Substitutions in a minibinder against a Knr4/Smi1-like protein

The target is a Knr4/Smi1-like domain-containing protein from Wenjunlia tyrosinilytica.

Target sequence: MFRSLASARGQLRGMSVWTVGSANTLKVLRLVAPPERREWAAVDWAAVERQVGLRLPADYKELVGVYGAGCFGEYLHLYQPCAAWRELDLVHQVEQGLSSLRFLRDAGALVPYRVEDPADLVPFGRAENGDECYWRRTGVEPDEWTVVVGDARGDRWTEFDGGLAEFVLGVLAASSSIAFNPY

Starting binder sequence: MSKIPFTPYVPDDDDEEIEEEFEKLFKLAKENGKEFLKEAEKFIDKYGEKLKVSGPKRGRLQRFLKILKFL

Predicted complex (target, then binder):
Amino acid sequence: MFRSLASARGQLRGMSVWTVGSANTLKVLRLVAPPERREWAAVDWAAVERQVGLRLPADYKELVGVYGAGCFGEYLHLYQPCAAWRELDLVHQVEQGLSSLRFLRDAGALVPYRVEDPADLVPFGRAENGDECYWRRTGVEPDEWTVVVGDARGDRWTEFDGGLAEFVLGVLAASSSIAFNPY
Amino acid sequence: MSKIPFTPYVPDDDDEEIEEEFEKLFKLAKENGKEFLKEAEKFIDKYGEKLKVSGPKRGRLQRFLKILKFL
């Protein structure tokens, strides 16, 4: 208890100064303690963004930087910028994820988003139930992007009117069997 | 009883192998539907039980099965 609280407070202070400025990411940090410290090199986001060919939202960078690979609310896995596992690697999944949607659309499935370059969707994660999670590119600035959840078969699509960190807060709240004490 | 708000990821022994096989099969689906169907049956026989039980792979399997229905 005591050691854990002190560690969390230290991480928040360091993160706030250099890595965490988004209000919704700070709300996630108040609900979910980061994993025990793993001292990895900071992500070279310029290199990642060159590889994906896109700028990425600040809250995504903050969340992957704080939490790393894992599952929020027994539901959401965020793709990681330099994952050892292709299934969770952001660059790989951005390159591959729309290709399978294009195949499904060409074969007759209803895919109500543009999946060619420039695409409407950018994959950012996967759900435990098999759903795929995307940013919807609702504007030029990545921090304006919202969330779309599509079932894996491409049969059902749900839009969330908010950014990634706000979506994560919603995931945590929807895990209602978890007692959240935000304070 | 309560769900854990965040669980660090623990990779499965054959996660990389399975992902490589999906990539090969998706490419084959685009190029040769007959051969794809043959190899898809082998893949499901080999990995189907593991893929049913969890995680990021279940959605990949569901999408793969949807592609099969169109071929």

Every structure and binding outcome described here comes from computation rather than experiment.

1. Glu16Ser may render the binder much less potent than the starting design, the initial reference. Glu16, in the binder's first helix, packs against target Arg86, forming a salt bridge and a hydrogen bond to its backbone. The mutant cannot be placed reliably, perhaps because serine lacks both the charge and the reach.

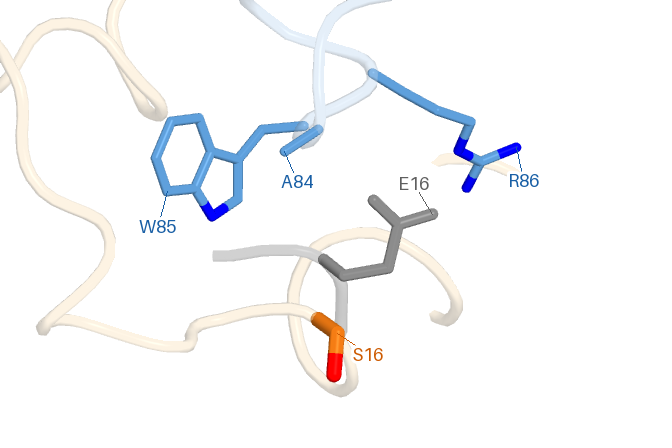
Glu16Ser beside target Ala84, Trp85 and Arg86, with the old side chain gray, the new one orange and target residues blue. Here and below, any dashes link polar atoms that lie close in one sampled model; the text follows the consensus of the predictions, so the two can differ.

2. The model suggests that Phe26Leu leaves affinity lower than before. Phe26, in the same helix, lies against target Ser100 and Phe103. The mutant's pose is uncertain, but leucine plausibly covers this patch less well than an aromatic ring.

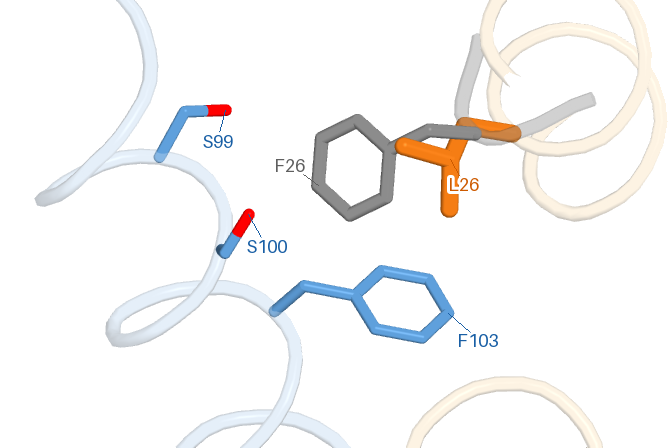
Phe26Leu with target Ser99, Ser100 and Phe103.

3. The affinity of Phe6Val+Glu23Tyr is estimated to be far below that of the reference. Phe6, on the binder's strand, nestles among target Val32, Pro35, Tyr67, Gly70, Cys71 and Phe72, while binder Glu23 pairs with target Arg86 and hydrogen-bonds to His92. No dependable pose emerges, and either the lost bulk or the lost charge could be responsible.

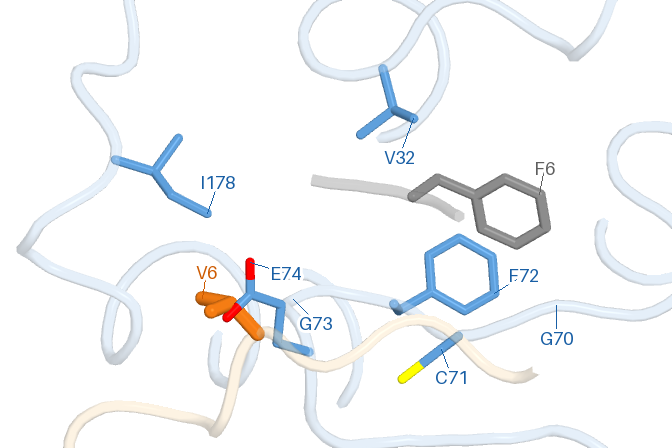
Phe6Val, overlaid on the earlier pose, with target Val32, Gly70, Cys71 and Phe72.

4. The Glu19Thr+Gly48Glu mutant gains predicted affinity and becomes the reference. Glu19, in the binder's first helix, packs against target Arg86 and Glu87, close to the latter's like charge. Neutral threonine stays against Arg86 and hydrogen-bonds to target Trp85. Position 48, in the second helix, makes no lasting contact with either residue, although glutamate may favor the helix. Relief of repulsion is a plausible explanation, but neither substitution is tested alone.

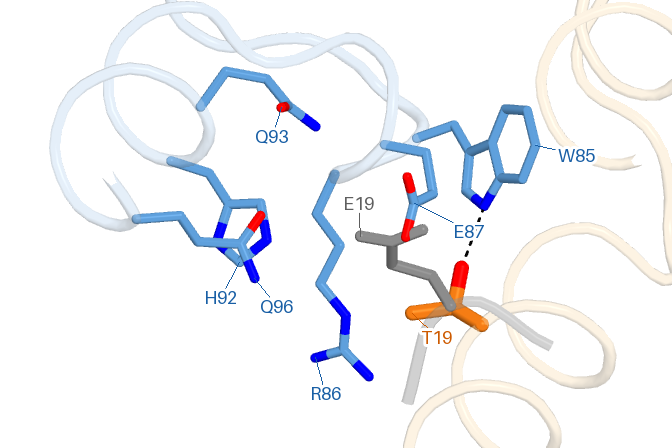
Glu19Thr with target Trp85, Arg86 and Glu87.

5. If Phe6His is applied, binding is expected to fall sharply. Histidine retains most of the phenylalanine's contacts but loses target Pro35. Elsewhere, binder Arg58 loses its salt bridge to target Glu128, while the first helix gains some packing. The largely nonpolar pocket probably suits a large hydrophobic ring better than a smaller, polar one.

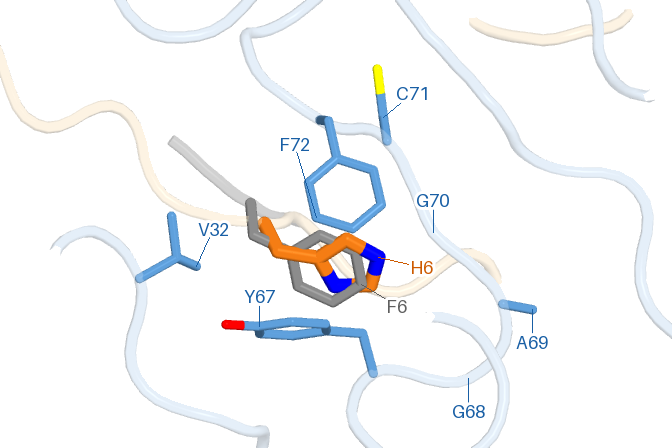
Phe6His with target Val32, Tyr67, Cys71 and Phe72.

6. Met1His weakens predicted affinity. Neither residue holds a steady contact from the binder's N-terminus. The neighboring segment gains packing, while binder Pro56 loses target Trp85 and Leu88, and binder Arg58 loses target Glu128. These distant losses may matter, but nothing local explains them.

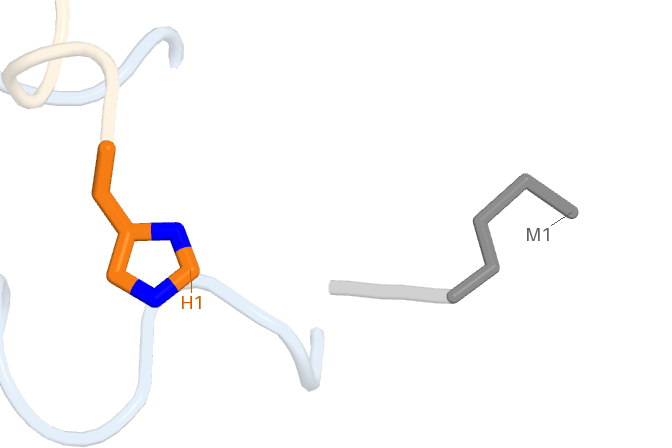
Met1His, with the old binder overlaid on the new pose and no target residue near enough to draw.

7. Met1Tyr may make the binder far less potent than the reference. Tyrosine only grazes target Arg30, where methionine has no stable partner. Packing increases elsewhere, including binder Ile4 against target Leu172, so the contacts do not account for the decline.

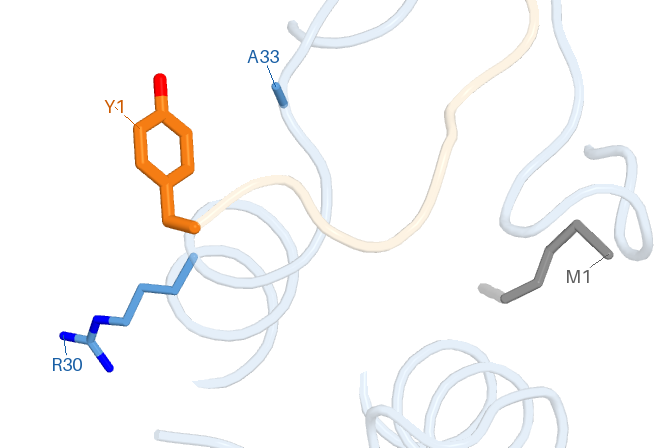
Met1Tyr, with the old binder overlaid on the new pose, near target Arg30 and Ala33.

8. According to the model, Pro5Arg+Glu20Tyr lowers affinity. In the loop before the binder's strand, arginine preserves proline's backbone hydrogen bond to target Gly73 but not its packing against Val32. Binder Glu20 brushes target Arg86, whereas tyrosine finds no regular partner. Binder Phe70 also loses target Leu104, although other contacts form. The effects of the two substitutions cannot be separated.

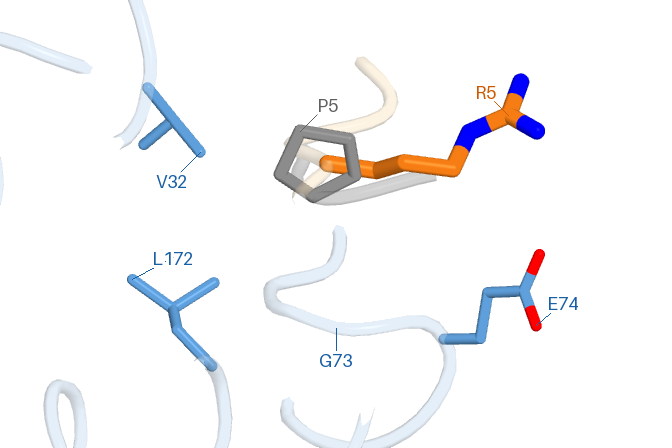
Pro5Arg with target Val32, Gly73, Glu74 and Leu172.

9. The estimated affinity of Tyr9Phe+Arg60Gln is much lower than the reference's. Binder Tyr9, just past the strand, packs against target Ala69 and Leu88 and shares a backbone hydrogen bond with Ala69. Arg60, in the binder's third helix, bridges to target Glu87 while lying near the like-charged Arg126. The mutant has no trustworthy pose, and the missing hydroxyl, the missing charge or both may contribute.

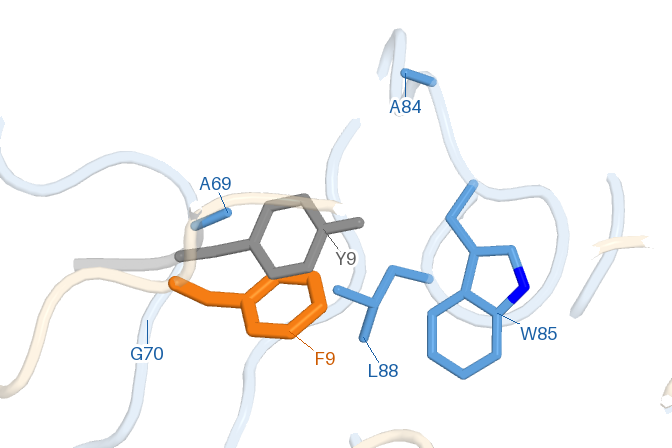
Tyr9Phe with target Ala69, Trp85 and Leu88.

10. The Arg63Lys mutant loses affinity in the prediction. From the binder's third helix, arginine forms a salt bridge with target Glu132, hydrogen-bonds to Ser100 and packs against Gly130 and Ala152. Lysine keeps only the Glu132 interactions and sits near the target's positive Arg126. Charge alone thus seems insufficient, as the broad guanidinium group reaches more partners.

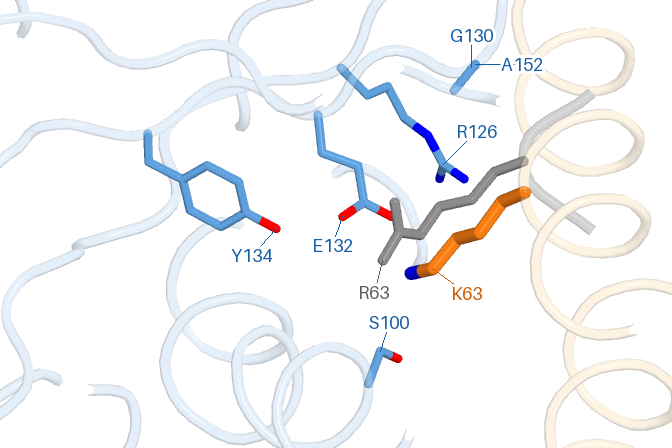
Arg63Lys with target Ser100, Arg126, Glu132 and Ala152.

11. With Ile4Pro, binding is predicted to go down. Isoleucine, in the binder's N-terminal loop, lightly touches target Gly73 and Glu74, and proline packs against Glu74. The contacts offer no clear explanation, although proline restricts the backbone and removes an amide hydrogen.

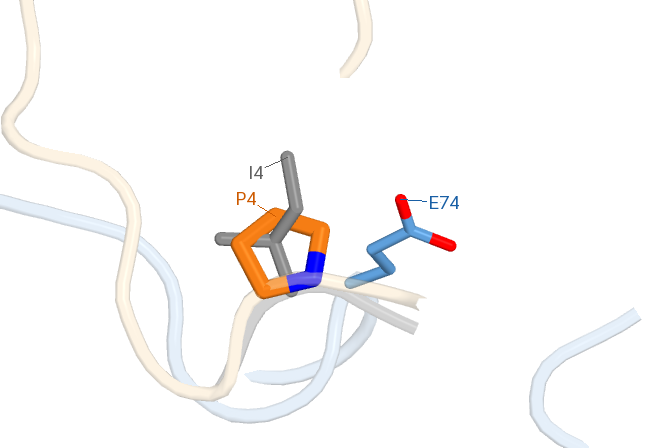
Ile4Pro beside target Glu74.

12. Phe70Glu greatly weakens computed affinity. Near the end of the binder's third helix, Phe70 rests on target Leu104, Ala107, Gly108, Ala109 and Arg153. The mutant's placement is unresolved, but a carboxylate is probably ill suited to this mostly nonpolar surface, even with an arginine nearby.

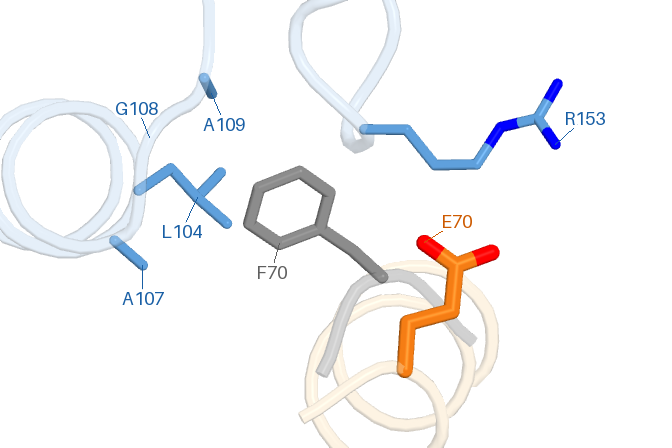
Phe70Glu, overlaid on the earlier pose, with target Leu104, Ala107, Ala109 and Arg153.

13. Gly59Ala may render the binder more potent, and this mutant becomes the reference. Glycine, in the binder's third helix, only skims target Arg126, Ala127, Glu128 and Gly130, whereas alanine packs against Arg126. The methyl group likely fills a small gap and steadies the helix. Farther away, binder Ile4 gains a backbone hydrogen bond to target Leu31 and packing on Leu172, and binder Phe6 reaches target Ala69.

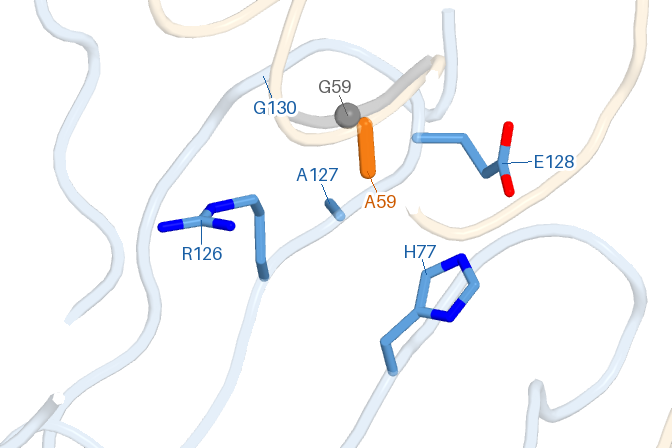
Gly59Ala with target Arg126, Ala127, Glu128 and Gly130.

14. The model suggests that Pro5Leu leaves affinity far lower. Leucine keeps the backbone hydrogen bond to target Gly73 and trades Glu74 for Val32 and Leu172, but the contacts just gained by binder Ile4 and Phe6 disappear. Proline's rigidity may help position this segment, which would also fit the arginine-containing mutant.

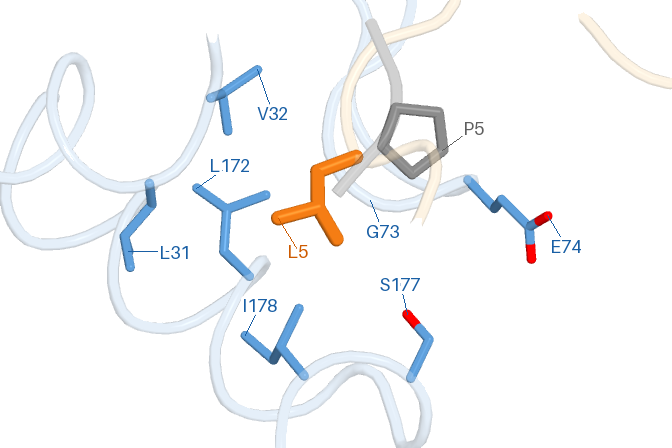
Pro5Leu with target Leu31, Val32, Gly73, Glu74 and Leu172.

15. The affinity of Lys69Arg is estimated to be far below that of the reference. Lysine, in the binder's third helix, has no persistent contact. Arginine hydrogen-bonds to the backbone of target Arg153 but brings like charges together. Amid other shifts, binder Gly55 loses its hydrogen bond to target Glu128, and binder Arg63 loses target Gly130. Repulsion and rearrangement may outweigh the new bond.

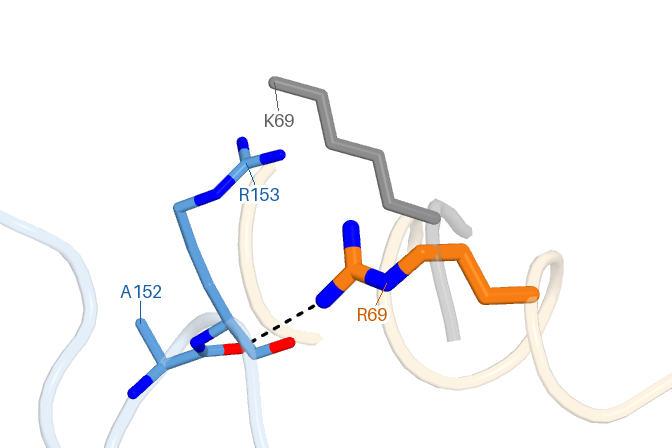
Lys69Arg with target Ala152 and Arg153.

The best design carries Glu19Thr+Gly48Glu+Gly59Ala. It has a confidently modelled interface and is predicted to bind far better than the starting design.

Final binder sequence: MSKIPFTPYVPDDDDEEITEEFEKLFKLAKENGKEFLKEAEKFIDKYEEKLKVSGPKRARLQRFLKILKFL

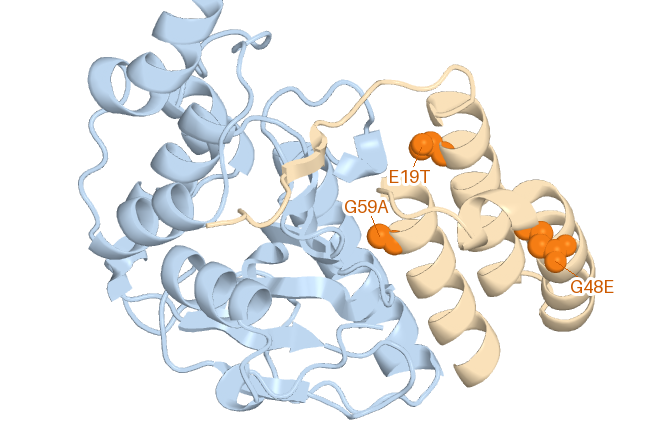
The final complex, with the target pale blue, the binder pale orange and side chains that differ from the start as orange spheres.

The predictions favor a binder whose N-terminal segment pairs through its backbone with target Leu31, Ala69, Cys71 and Gly73, retaining Ile4 and Pro5. Phenylalanine is preferred at binder position 6 for the pocket around target Val32 and Phe72, at 26 for target Phe103, and at 70 for the patch around target Ala107 and Ala109. Target Arg86 appears to want an acidic partner at binder position 16, and target Glu132 an arginine at 63. Small alanine at 59 suits target Arg126. Neutral Thr19 near target Glu87, and retention of binder Tyr9, Glu23 and Arg60, are supported only by paired substitutions. The predictions disfavor smaller or polar replacements for the phenylalanines, histidine or tyrosine at binder position 1, and arginine at 69, beside target Arg153.